# Designing a nanobody against a TlpA family disulfide reductase

The target is a TlpA family protein disulfide reductase from a Rhodothermales bacterium.

Target sequence: MYLLRSLLLALVLIPPADRVPDFSLPDLDGRETRLSSVMGESLTLIDFWATWCGPCVKSIPSLVAISDSLSDQGVRVVGVNVDSPRNLSKVAPYARSLGVDYPILLDTNSEVMADLNVQAMPTLLVIDAKRNIVYVHEGFRPGDEDVVRREIEELLKDH

Starting nanobody, numbered sequentially: EVQLVESGGGLVQPGGSLRLSCAASGVTSSTNVMGWFRQAPGKGREFVATHVIYGGRGRTNYADSVKGRFTISRDNAGNSVYLQMNSLRAEDTAVYYCLFMDLDVIIGGESVDYWGQGTQVTVSS

Co-folded model of the target and the binder:
């Protein structure tokens, strides 16, 4: 049992954490973009959205506000759009209309969304600088903009 | 139902100015987008400028081609949007469409957006 305490210190050698791989997707200009090249120094908010998803579109102004107010604290927002190829021409106009000033990456076959087991729309994945998932917010309901902001501000205190 | 009424288009010489207006009626949302797209002959509709109201704040967004020349603004009630167009160029010639996006309404897997009938802006000597 107490040899096991020493083994538990070695076994606390870290079960695998939920980490996001350094995936690569095209941006709105068709340039292949690696996640690590657009990440924040402290936190990265990955927003899974589509133009056909009303709650997704409704949430984006709050993410723009977070980007505006927290970017100099090392917070970055990255949009991962999952519209099919048929809707691809809508993505840039929708993002611009909503005031998006952060990168939008195109997951047109939903492979990254599926690989990360994202099952709700919208989903916000918050990762640290090592790509560990530190917070997940599924859906978007009234008041969620304040909930998300408070959570990000708390995470910044821990990082 | 939201109704949009555009005005202010016309013929102007290069370097001139125009002010477009769009009034929305039937608006009940507190979080919305109002703005302008334009369509030149033989081209697709392109983004010009938007004003987003969110959390009681306004934020403006511009296409790179119009930054510094165009200014979007919203009236105090938030039901009208204006586009002040200065230093107009021939390439600004287009039909300008008002956009309204209601961000408070969730309908069947798509956002709800409304478009005006368009107003013609012609920049010609």
């Amino acid at each position: 049992m107490y040899l096991l305490r020493s083994l538990l210190l070695a076994l606390v050698l870290i079960p695998p954490a939920d980490r996001v791989p350094d995936f690569s997707l095209p941006d709105l200009d068709g340039r292949e973009t690696r996640l690590s090249s657009v990440m924040g120094e402290s936190l990265t908010l990955i927003d899974f959205w589509a133009t056909w998803c009303g709650p997704c579109v409704k949430s984006i102004p709050s993410l723009v506000a977070i980007s505006d107010s927290l970017s100099d604290q090392g917070v970055r927002v990255v949009g991962v759009n999952v519209d099919s190829p048929r809707n691809l021409s809508k993505v840039a106009p929708y993002a611009r209309s909503l005031g998006v000033d952060y990168p939008i990456l195109l997951d047109t076959n939903s492979e990254v969304m599926a690989d990360l087991n994202v099952q709700a729309m919208p989903t916000l994945l918050v990762i640290d600088a090592k790509r560990n998932i530190v917070y997940v917010h599924e859906g978007f309901r009234p008041g969620d903009e304040d909930v998300v902001r408070r959570e990000i501000e708390e995470l910044l205190k821990d990082h | 139902e939201v109704q949009l009424v555009e005005s202010g288009g016309g013929l102007v010489q290069p370097g001139g100015s125009l002010r477009l207006s769009c009034a929305a009626s039937g608006v009940t949302s507190s979080t919305n987008v109002m703005g302008w797209f334009r369509q030149a002959p033989g081209k697709g509709r392109e983004f010009v400028a938007t004003h987003v109201i969110y959390g009681g704040r306004g934020r403006t967004n511009y296409a790179d081609s119009v930054k510094g020349r165009f200014t979007i603004s919203r009236d105090n009630a938030g039901n009208s949007v204006y586009l002040q167009m200065n230093s107009l160029r021939a390439e600004d010639t287009a039909v300008y469409y008002c956009l309204f996006m209601d961000l408070d309404v969730i309908i069947g897997g798509e956002s709800v957006d409304y478009w005006g009938q368009g107003t013609q802006v012609t920049v010609s000597s």

Every structure and outcome here is a prediction, and none has been measured.

## The loops facing the target's Lys58 and Leu98

The first variant, V52I+D104I, is predicted to weaken binding sharply. In the starting design, Val52 of CDR2 rests on the target's Pro61 and Leu98, while Asp104 of CDR3 forms a salt bridge with its Lys58. The variant has no reliable docked structure. Isoleucine adds bulk at one site and removes a charge at the other, and either could be responsible.

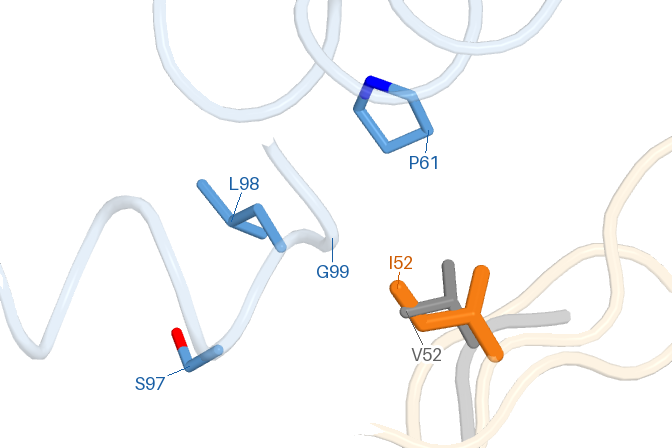
V52I near the target's Pro61 and Leu98, with the old side chain gray, the new one orange and target residues blue. Each close-up shows one of several predicted models, with close polar atoms joined by dashes; the text follows the consensus of the predictions, so the two can differ.

T50H+L103Q also brings a large predicted loss. Thr50 of CDR2 lies against the target's Ser97 and hydrogen-bonds to its backbone, and Leu103 of CDR3 meets its Leu98. The model cannot place this variant with confidence. Histidine may crowd the backbone, or polar glutamine may suit a leucine neighbor poorly.

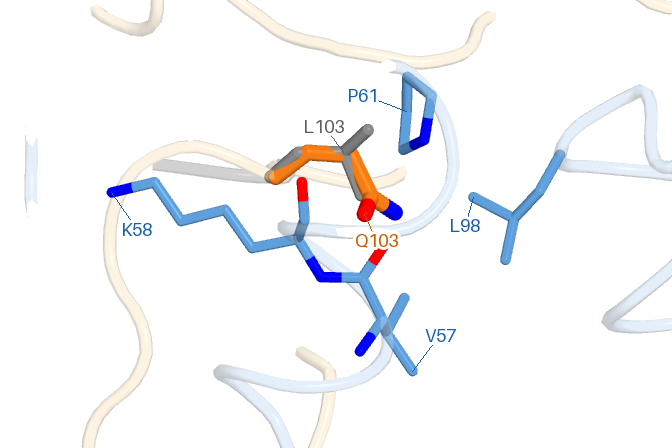
L103Q, laid onto the earlier design's pose, near the target's Lys58, Pro61 and Leu98.

L103Y alone is expected to reduce affinity greatly. The leucine contact with the target's Leu98 gives way to an uncertain binding mode, suggesting that this site accommodates a bulky, hydroxyl-bearing ring poorly.

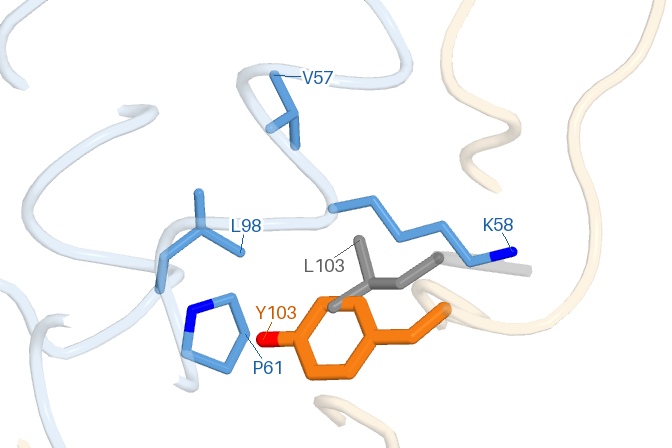
L103Y among the target's Val57, Lys58, Pro61 and Leu98.

## Around the target's Tyr94 and Ser97

With M101Q, predicted binding is essentially unchanged. Met101 of CDR3 leans on the target's Tyr94, whereas glutamine hydrogen-bonds to its Ser97. Elsewhere, binder Arg57 and Glu110 gain salt bridges, but binder Arg59 loses its links to the target's Gly99 and Asp101. These changes may cancel, and the starting design remains the incumbent.

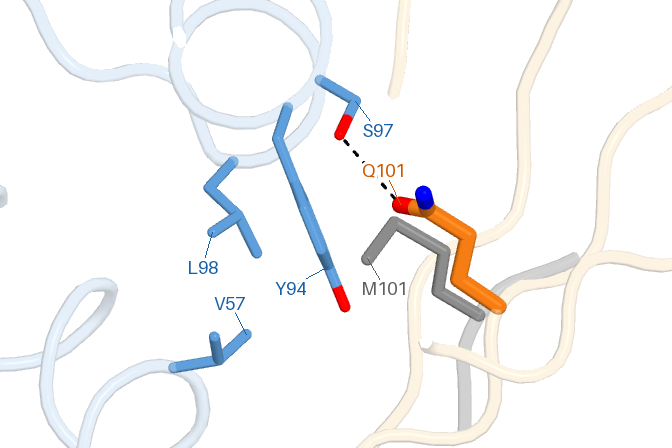
M101Q beside the target's Tyr94 and Ser97.

M101I is expected to be a weaker binder. Isoleucine still touches the target's Tyr94, so the contacts offer no explanation. Possibly a β-branched side chain fits less well than a long, flexible one.

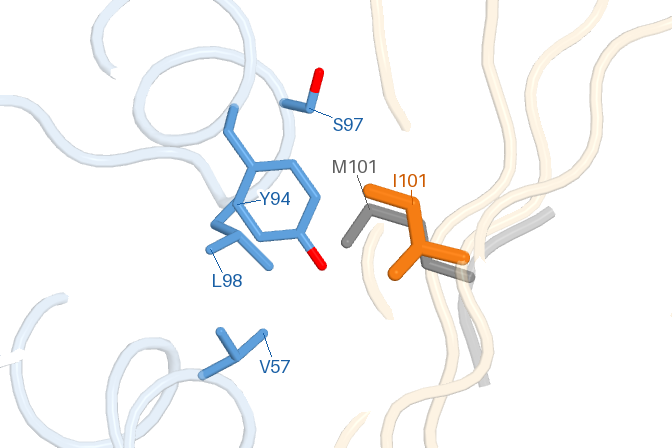
M101I beside the target's Tyr94 and Leu98.

## The charged contacts and the CDR3 backbone

R59Y is predicted to diminish binding drastically. Arg59 of CDR2 lies across the target's Val64, pairs with its Asp68 and Asp101, and hydrogen-bonds to its Gly99 backbone. Neutral tyrosine cannot form those salt bridges, which probably explains why no dependable complex emerges.

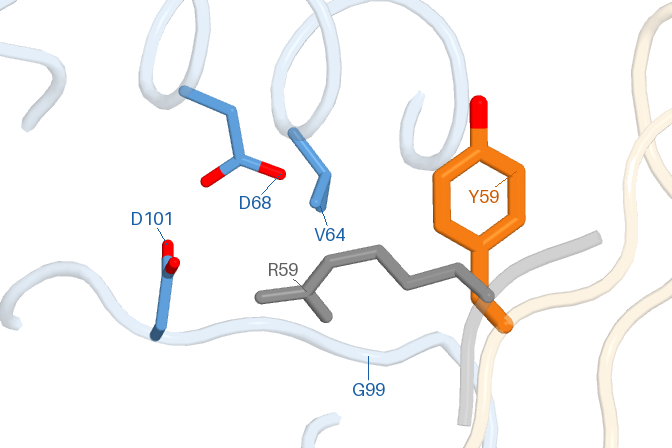
R59Y near the target's Val64, Asp68, Gly99 and Asp101.

For D104N+G109S, the prediction is a steep loss. The binder's Asp104 salt bridge to target Lys58 disappears, as does the backbone hydrogen bond from binder Gly109 to target Cys53. Both new residues only graze Lys58, and CDR3 loses its packing on the target's Trp52 and Pro55, despite new contacts elsewhere. The missing charge, the loss of glycine's backbone freedom, or both could be the cause.

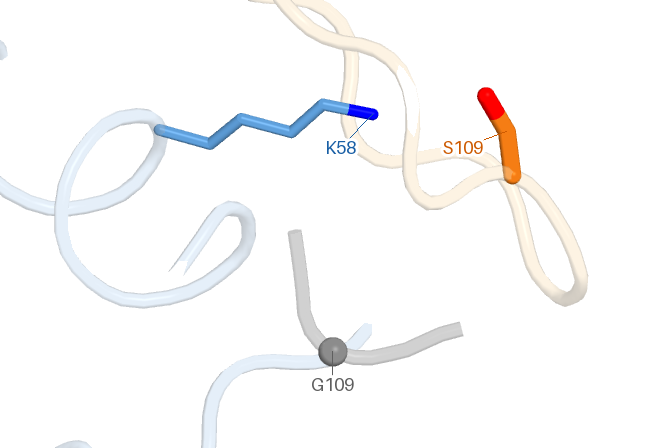
G109S near the target's Lys58, with the old binder laid onto the new pose.

## Across the face, from the target's Glu145 to Tyr94

G55L+M101R is expected to enhance affinity and becomes the incumbent. In CDR2, Gly55 has no lasting contact, but leucine reaches the target's Glu145. Binder Arg101 combines methionine's packing on target Tyr94 with the hydrogen bond to Ser97 that glutamine makes, as suits a long chain with a polar tip. Framework Phe37 and Phe47 also settle onto that serine, while binder Leu103 slips off target Leu98. Neither swap can be credited alone.

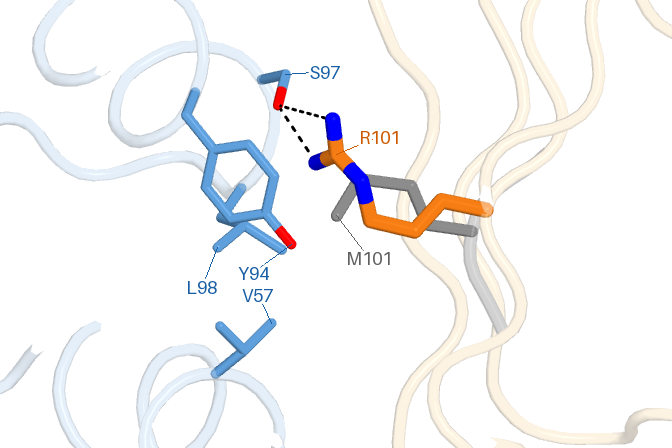
M101R beside the target's Tyr94 and Ser97.

R59K+S111A makes no appreciable difference to predicted affinity and is not kept. Lysine retains the target's Val64 and Asp101 but gives up the Asp68 bridge and the Gly99 hydrogen bond. In CDR3, Ser111, which in the incumbent hydrogen-bonds to target Tyr94, becomes an alanine touching target Val57. Binder Val105 also reaches the target's Phe140, Arg141 and Pro142. Lysine appears tolerable, although the new packing could mask a cost.

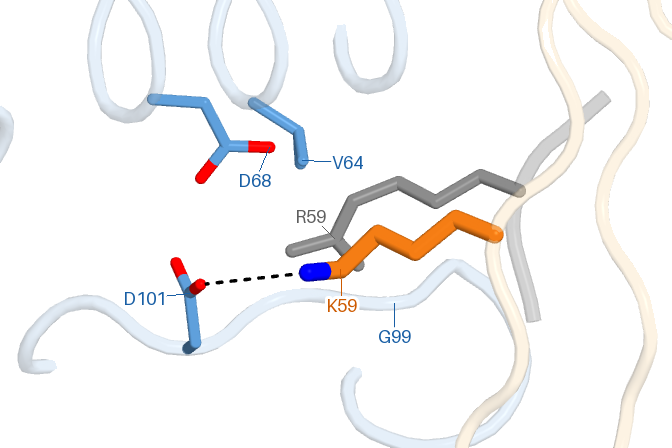
R59K near the target's Val64, Asp68, Gly99 and Asp101.

L103Y+D113E is expected to be a far weaker binder. The incumbent's Leu103 only brushes the target's Val57, Lys58, Pro61 and Leu98, and its Asp113 hardly reaches target Tyr94. Even so, the variant cannot be docked convincingly. The tyrosine is the likely cause, given its earlier result alone.

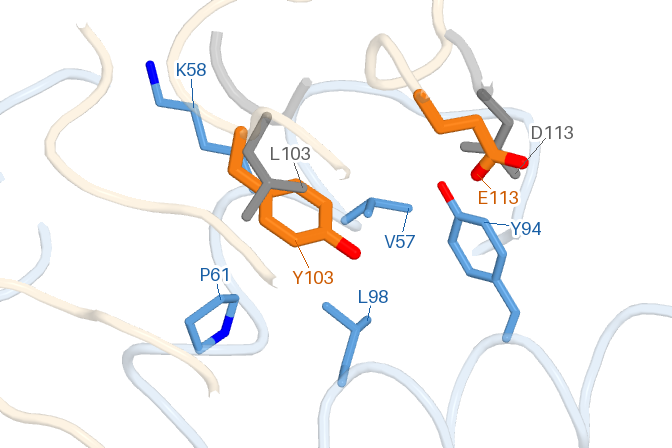
L103Y+D113E near the target's Val57, Lys58, Pro61, Tyr94 and Leu98.

## CDR1 and the outer edge of CDR2

N32D leaves predicted binding about where it was, and the incumbent stays. Neither residue at this CDR1 position holds a contact with the target, so the added charge has no evident partner. Binder Leu103 returns to target Leu98 without apparent benefit.

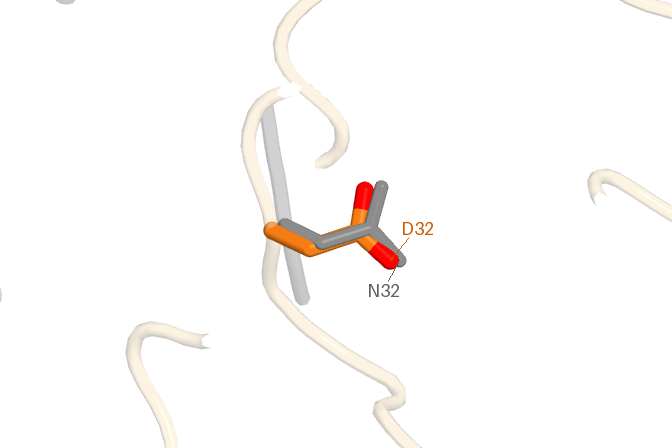
N32D, with no target residue close enough to draw.

L55K is predicted to strengthen binding and is carried forward. Like leucine, lysine lays its carbon chain against the target's Glu145, but its amine adds a salt bridge to neighboring Asp146. Binder Leu103 regains target Leu98 too, but it does so in N32D without a gain, so charge pairing is the likelier reason.

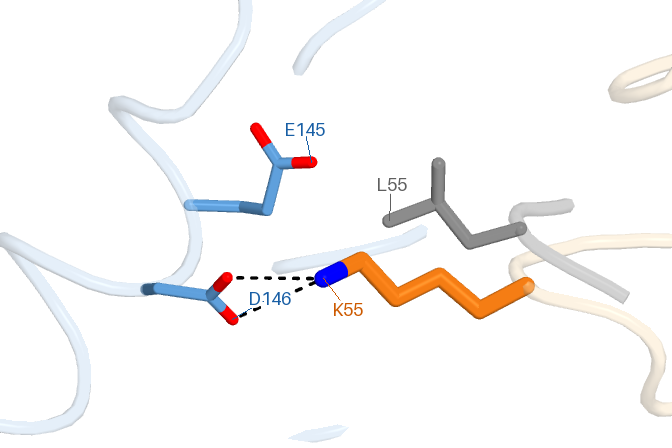
L55K beside the target's Glu145 and Asp146.

## Along the target's helices

S111I gives a predicted gain, making it the new incumbent. The serine's hydrogen bond to target Tyr94 is traded for packing against the target's Gly54, Val57 and Lys58. Isoleucine probably covers more nonpolar surface on this helix than serine or alanine can.

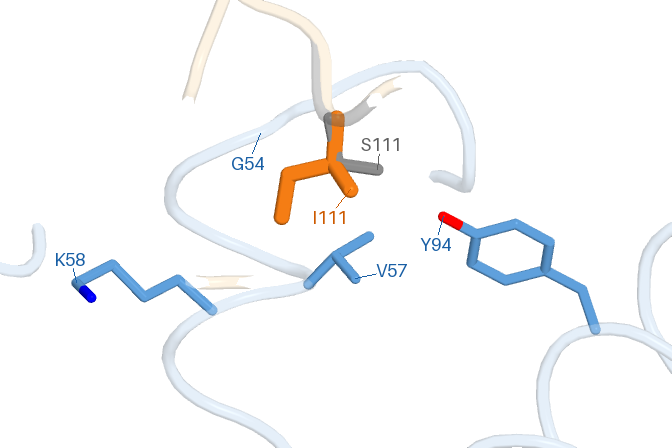
S111I among the target's Gly54, Val57, Lys58 and Tyr94.

Y54L is expected to bind about as well as the incumbent, which stays. Tyr54 of CDR2 spans the target's Pro61, Ser62 and Ala65. Leucine keeps Pro61 and Ser62, and binder Val52 picks up Pro61, so an aromatic ring seems unnecessary.

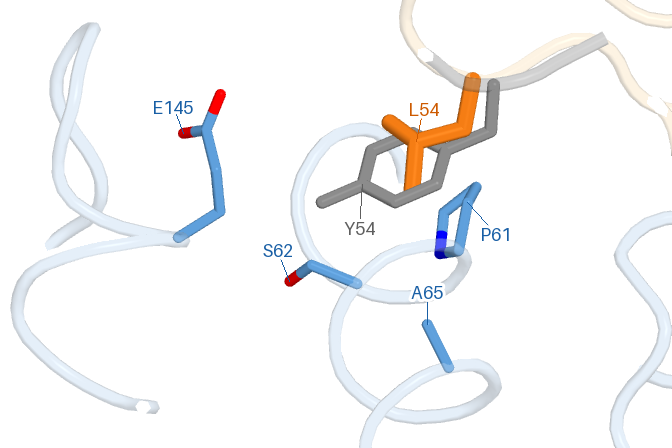
Y54L beside the target's Pro61, Ser62 and Ala65.

L99R is predicted to weaken binding severely. Leu99, at the base of CDR3, has no persistent target contact, and arginine adds a hydrogen bond to target Ser97. Meanwhile, binder Arg59 exchanges its hydrogen bond to target Gly99 for simple packing, and binder Asn61 shifts from Gly99 to the target's Arg96 backbone. These shifts hardly explain so large a loss. Perhaps the leucine supports the loop, or the new charge sits badly near binder Arg101.

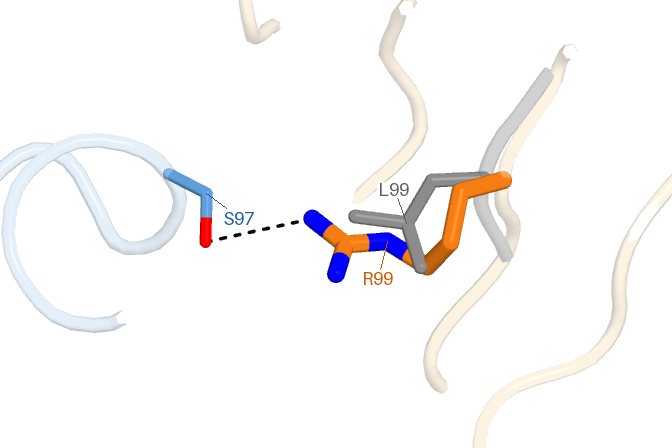
L99R near the target's Ser97.

A predicted loss follows from V52F. Valine touches the target's Leu98, whereas phenylalanine meets its Pro61 instead. The ring may be too large for the space, which would also fit the earlier variant containing V52I.

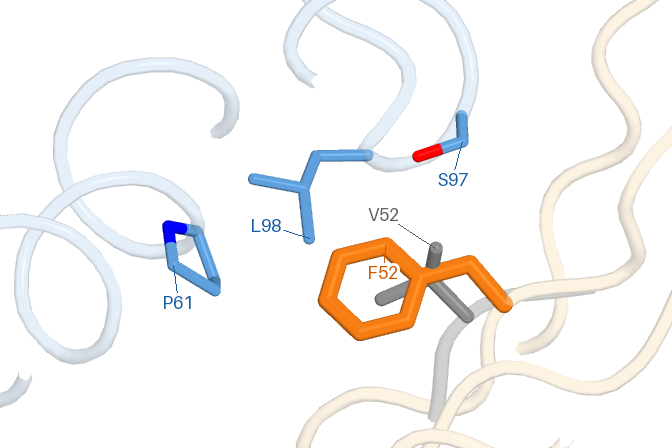
V52F near the target's Pro61, Ser97 and Leu98.

## What the target asks of a binder

The best design carries G55K+M101R+S111I. It has a confidently modelled interface and is expected to be a much stronger binder than the starting nanobody.

Final sequence: EVQLVESGGGLVQPGGSLRLSCAASGVTSSTNVMGWFRQAPGKGREFVATHVIYKGRGRTNYADSVKGRFTISRDNAGNSVYLQMNSLRAEDTAVYYCLFRDLDVIIGGEIVDYWGQGTQVTVSS

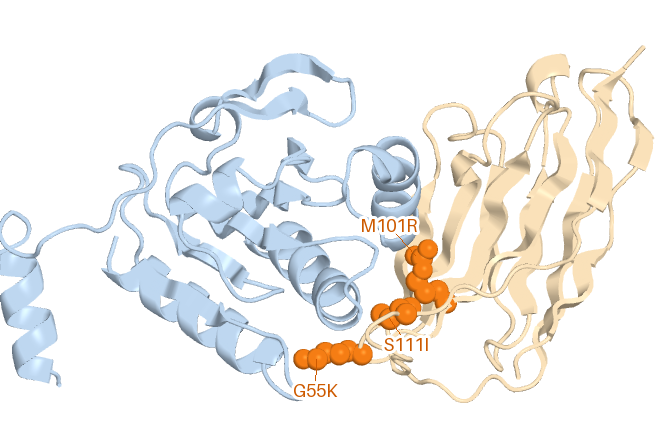
The final complex, with the target pale blue, the binder pale orange and the side chains that differ from the start as orange spheres.

The predictions favor complementary charges around a compact, largely nonpolar center. Binder position 59 needs a positive side chain for the target's Asp68 and Asp101, with arginine reaching both. Lysine at binder position 55 suits the target's Glu145 and Asp146. Binder Asp104 is worth keeping opposite target Lys58, although it was never swapped alone.

In the center, the models favor isoleucine at binder position 111 against target Val57, and a long side chain at 101, with arginine engaging the target's Tyr94 and Ser97. Binder Val52 and Leu103 fit against target Leu98, while Phe37, Phe47 and Thr50 cover target Ser97. Binder position 54 accepts tyrosine or leucine.

The predictions argue against aromatic rings at binder positions 52, 59 and 103, isoleucine at 101 and arginine at 99. Binder Thr50 and Gly109 also deserve caution, since both make backbone hydrogen bonds with the target and the paired swaps that removed them brought large predicted losses.